User: An arginine stands beside a row of hydrophobic strand residues on my target, the reductase C-terminal domain-containing protein from Mycobacteriales.

The target sequence is: MPWFWSNQGDLRIQIVGVSDGHDDLVVRRSEDRITVLYYRDGVLIAADTVDNPRDHNAAKRALANGQTIDREAAADIEVPLKSLVRPV

The starting 91-residue minibinder is: SDLFGFEGAEFETAEEQEKFQERAARKAFSMGLLSKDNAKFLIKIAKKIRNQLEDYLEEAEERGDLEFFRRKMRSLLGRFQRIFEALIAQQ

How do they meet?

Model: That arginine is the target's R29. The binder's second helix reaches it and the target's acidic loop residues D32 and D51, while the third helix lies across the target's I13, I15, V27, I34, V36 and V50. All structures and binding effects here are computed, and none is measured. Each trial edits the best binder so far, the parent.

User: The first trial pairs N38F with K48W. N38 hydrogen-bonds to target R29, while K48 touches target L11 and forms a salt bridge with D51. What happens?

Model: Predicted binding is greatly reduced, and the binder cannot be placed reliably. Neither ring can reproduce the old polar interaction, though the blame cannot be divided between them.

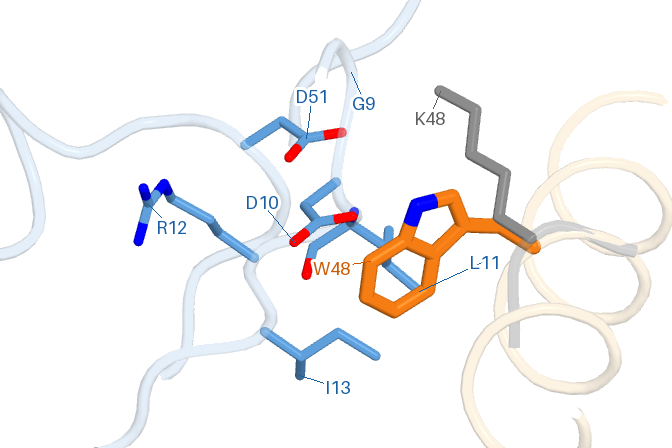
K48W laid onto the parent's pose near target L11 and D51, with the old side chain gray, the new one orange and target residues blue. These views use one predicted model apiece and draw its polar contacts as dashes; the text counts only contacts that most of the models share.

User: What about D37W with I83Y? D37 pairs with target R29, and I83 rests on target I34 and V50.

Model: Predicted affinity falls sharply, with no trustworthy pose. Losing the charge could matter, as could forcing tyrosine into a space that holds isoleucine.

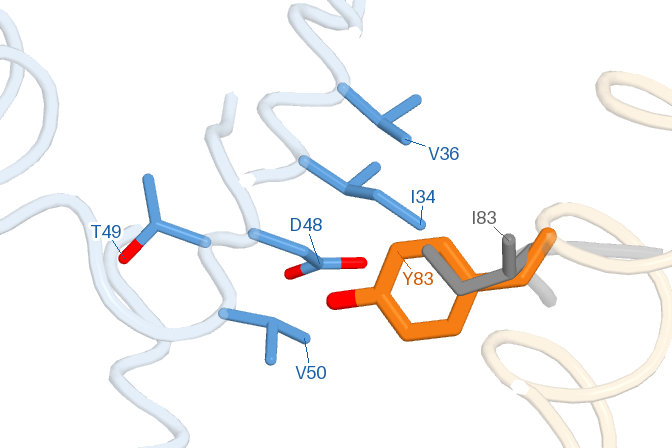
I83Y with target I34, V36 and V50.

User: F41 lies against target R29, D32 and I34. How does F41K fare?

Model: It is predicted to impair binding. The binder docks differently, with K41 forming a salt bridge to target D51. That apparently cannot replace the ring's broad contact.

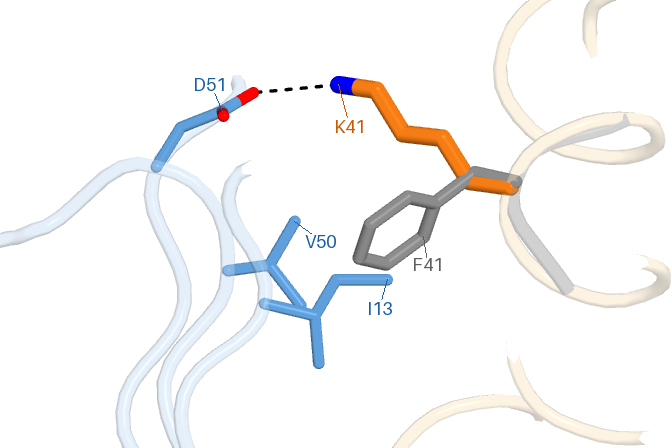
F41K near target I13, V50 and D51, with the old binder laid onto the new pose.

User: Next come D37Q and R82L. D37 has its salt bridge to target R29. R82 touches target I15, hydrogen-bonds to S19 and pairs with D48.

Model: Together they are expected to reduce affinity substantially. Q37 still touches target R29, but without a charge, and L82 only grazes target S19, Y38 and D48. Binder R79 also loses its hydrogen bond to the backbone of target I13. The missing polar links are a likely cause.

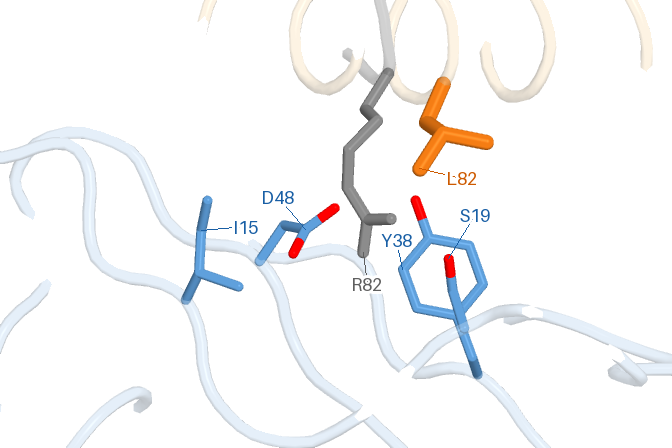
R82L with target I15, S19, Y38 and D48.

User: And F41M with I83Y, replacing both residues that flank target I34?

Model: This is predicted to diminish binding severely, and the placement becomes uncertain. Both trials containing I83Y lose a dependable pose, which suggests crowding, but neither tests it alone.

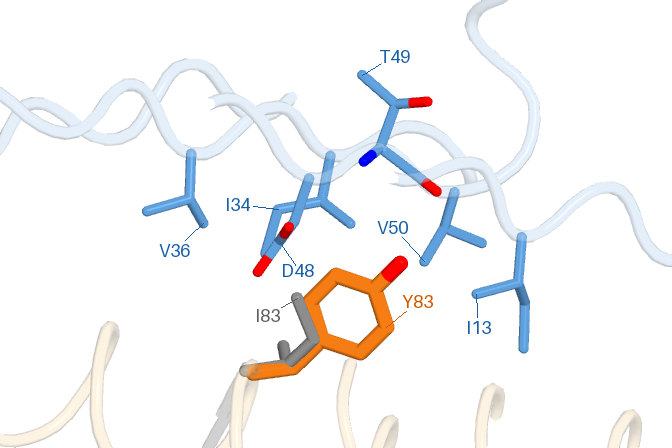
I83Y among target I13, I34, V36 and V50.

User: Suppose N38Y replaces the hydrogen-bond partner of target R29, and A86M enlarges the alanine on target V36?

Model: Predicted binding is much reduced. No reliable complex emerges to show whether either larger side chain fits.

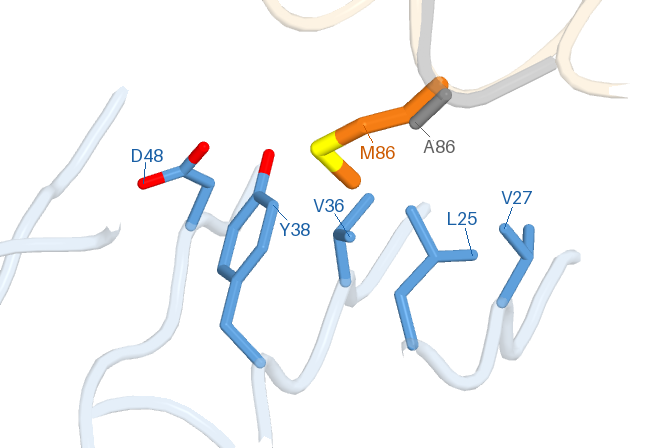
A86M laid onto the parent's pose near target L25, V27 and V36.

User: What does N38H do alone to the residue bonded to target R29?

Model: It is expected to reduce affinity. H38 merely brushes the arginine, probably because its ring cannot adopt asparagine's bonding geometry. Binder Q52 gains a hydrogen bond to the backbone of target L11, which does not compensate.

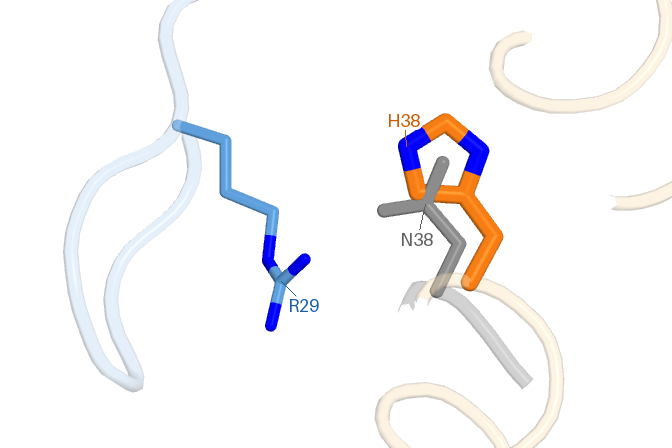
N38H beside target R29.

User: How about R82Y with Q90H? R82 reaches target I15, S19 and D48, and Q90 touches target V27.

Model: Predicted affinity falls steeply. H90 contacts target L25 as well as V27, and binder Q52 bonds to the backbone of target L11, but Y82 hardly reaches target I15, Y38 and D48. Losing the arginine's salt bridge and hydrogen bond may outweigh the gains.

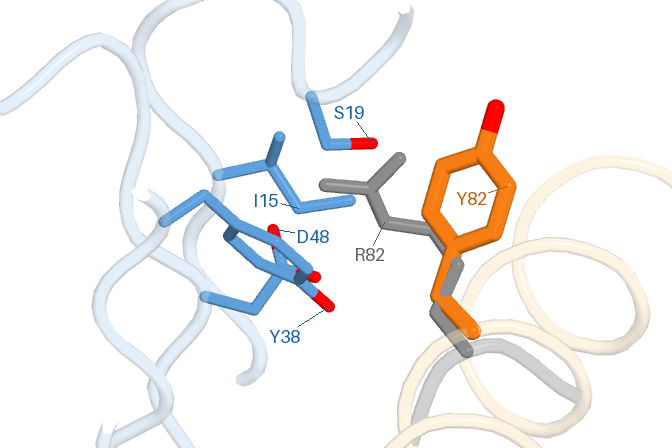
R82Y with target I15, S19, Y38 and D48.

User: Now K48F and I49R. K48 meets target L11 and D51, while I49 sits against target L11 and I13.

Model: The pair is predicted to impair binding greatly, leaving the docking unresolved. It removes a charge that has a partner and adds one at a hydrophobic contact, and either could be costly.

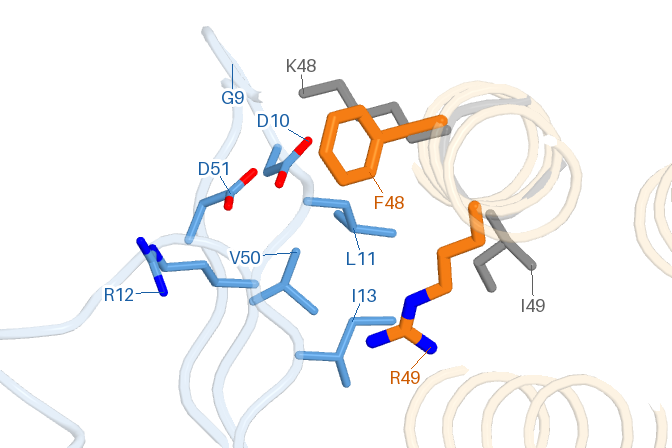
K48F and I49R laid onto the parent's pose near target L11, I13 and D51.

User: What of K48L with I83V? K48 pairs with target D51, and I83 covers target I34 and V50.

Model: Predicted binding is heavily reduced, again without a credible pose. Leucine cannot form the salt bridge, and the shorter valine may leave a gap, but their effects are not separable.

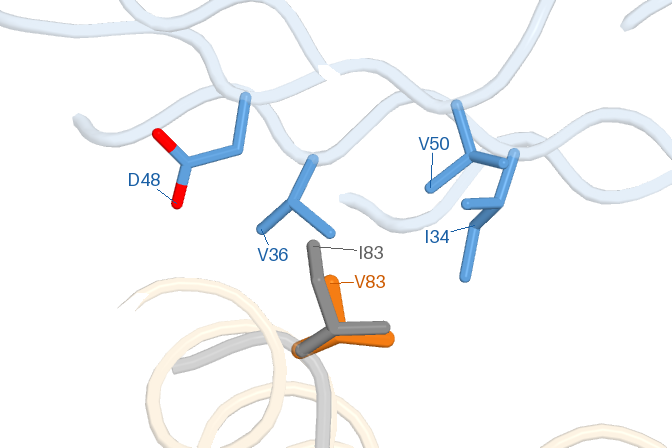
I83V with target I34, V36 and V50.

User: F41D puts an acid where the ring touches target R29, D32 and I34. What follows?

Model: Predicted affinity falls. D41 forms a salt bridge with target R29, and binder Q52 bonds to the backbone of target L11, but binder L87 comes away from target I34. As with lysine here, an ion pair seems a poor trade for hydrophobic cover.

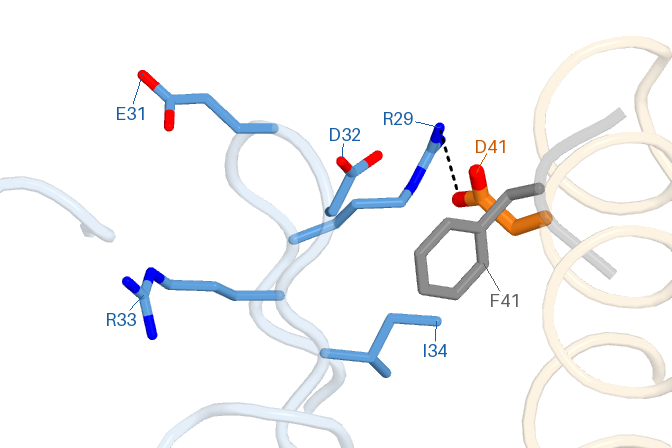
F41D with target R29, D32 and I34.

User: L87 rests on target I34. What does L87F do?

Model: It is predicted to diminish binding considerably. F87 still touches target I34, so the contacts do not explain the loss.

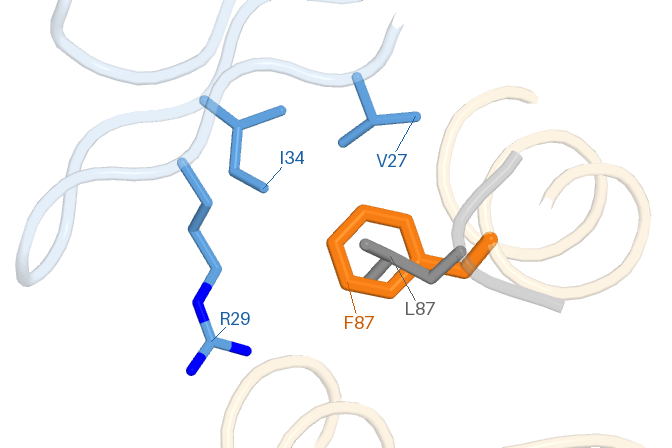
L87F with target V27, R29 and I34.

User: And K48H alone, at the lysine that meets target L11 and D51?

Model: Predicted binding is reduced. H48 keeps the contact with target L11 but loses the salt bridge. Histidine is shorter and mostly neutral, so this position probably needs lysine's reach and charge.

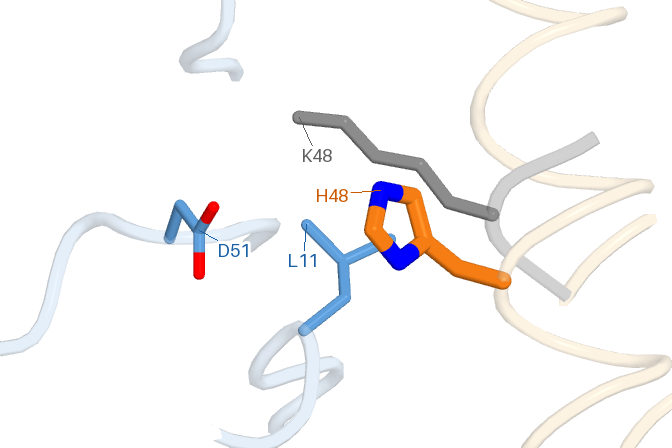
K48H with target L11 and D51.

User: Consider N38D with L87Y. N38 bonds to target R29, and L87 touches target I34.

Model: They are expected to reduce affinity greatly, and no pose is convincing. Since phenylalanine at 87 is damaging alone, tyrosine is a plausible culprit, which leaves the aspartate's effect open.

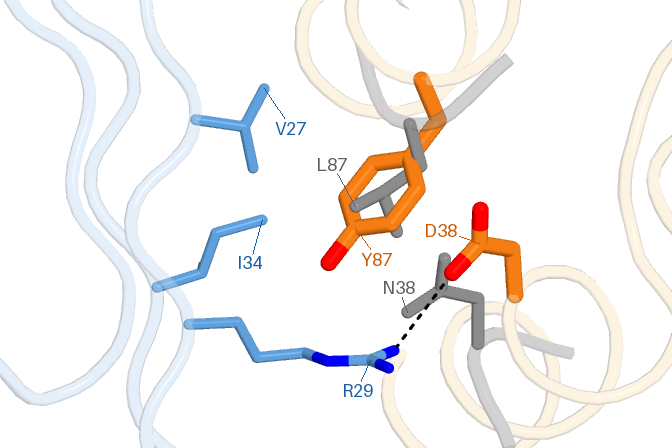
L87Y and N38D with target V27, R29 and I34.

User: What about F41L with R82L? F41 covers target R29, D32 and I34, while R82 engages target I15, S19 and D48.

Model: Predicted affinity falls a long way. The binder shifts, and L41 keeps the ring's partners, while L82 only skims target S19, Y38 and D48. That points toward the lost arginine, although it is never replaced alone.

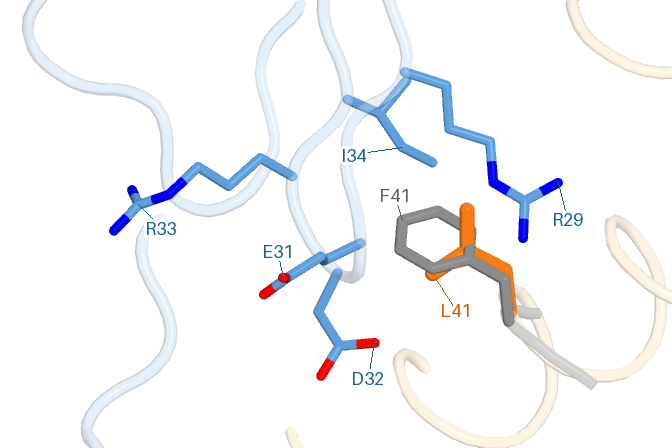
F41L with target R29, D32 and I34.

User: How does N38Y fare by itself, replacing the asparagine bonded to target R29?

Model: It is predicted to impair binding severely. The new tyrosine finds no lasting partner, the binder moves, and its F41 loses contact with target R29. Rings seem to fit poorly at 38, and this edit could account for the earlier result with A86M.

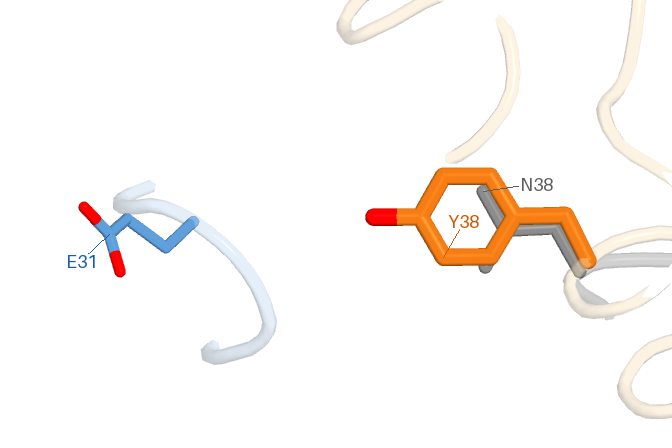
N38Y near target E31, with the old binder laid onto the new pose.

User: A86 touches target V36. What happens with A86I?

Model: It is predicted to improve binding, and this design becomes the parent. I86 reaches target V27 as well as V36, probably filling hydrophobic space that alanine leaves empty. The pose also shifts. Binder Q52 and L76 now touch target I13, with Q52 bonding to its backbone, while binder R79 leaves that residue and binder I49 leaves target L11.

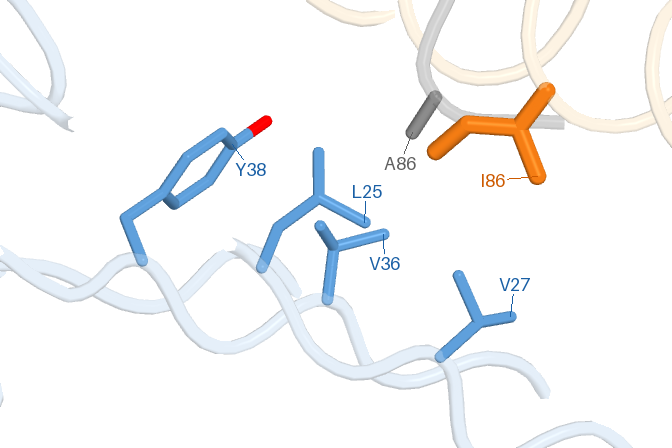
A86I with target L25, V27 and V36.

User: On that parent, what do N38D and S75E do? N38 bonds to target R29, and S75 just grazes target I15.

Model: Predicted binding is reduced, so neither is kept. D38 forms a salt bridge with target R29, and E75 lies against target I15. A carboxylate on that hydrophobic surface may cost more than the bridge gains.

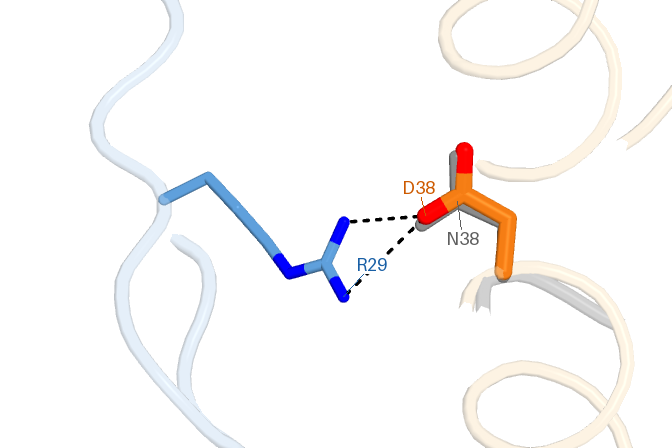
N38D beside target R29.

User: And N38D with R79V? N38 still bonds to target R29. In this parent, R79 touches target I15, hydrogen-bonds to S19 and pairs with D48.

Model: The combination is predicted to boost binding greatly, and both edits are kept. D38 pairs with target R29, while V79 nestles against target I13, I15 and D48. Binder R82 takes over the salt bridge to target D48, and binder I86 trades target V27 for L25. Valine plausibly suits the two isoleucines while freeing the aspartate for R82, but neither edit is tested alone.

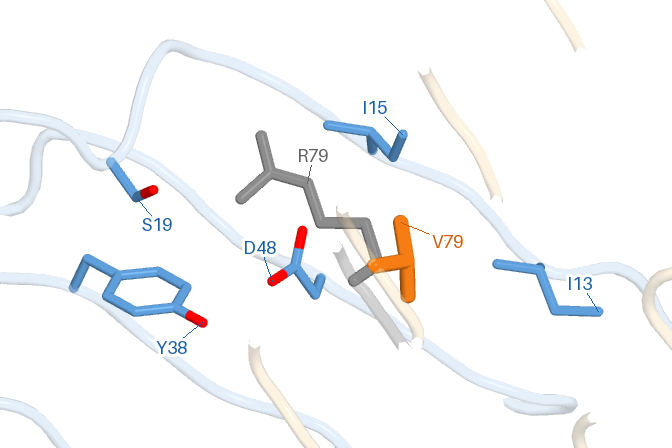
R79V with target I13, I15, S19 and D48.

User: Which design is best overall?

Model: The one carrying N38D, R79V and A86I. Its predicted binding is much improved over the start, and its interface is modelled with confidence.

Its sequence is: SDLFGFEGAEFETAEEQEKFQERAARKAFSMGLLSKDDAKFLIKIAKKIRNQLEDYLEEAEERGDLEFFRRKMRSLLGVFQRIFEILIAQQ

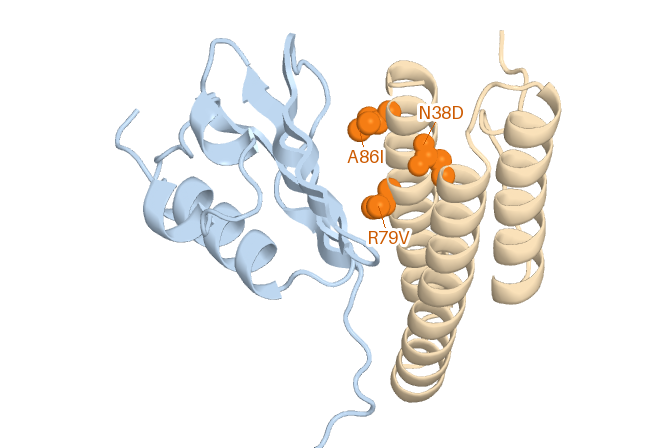
The whole final complex, with the target pale blue, the binder pale orange and side chains that differ from the start as orange spheres.

User: So what does this target want from a binder?

Model: The predictions favor a close-fitting hydrophobic center ringed by matched charges. In the center, aliphatic binder residues cover the strands: I49, L76 and V79 on target I13, I45 on target V50, I83 on target I34, and I86 on target L25 and V36. Binder F41 adds a broad ring across target R29, D32 and I34.

Around them, binder D38 pairs with target R29, K44 with target D32, K48 with target D51, D55 with target R12, and R82 with target D48. Binder Q52 hydrogen-bonds to the backbone of target I13. Several of these positions are never varied, so their roles rest on the modelled structure alone.

On the binder, the predictions argue against rings at 38 and 87, charges at 41, and giving up the lysine at 48. From paired edits only, they also discourage replacing I83 or R82, or placing an acid at 75.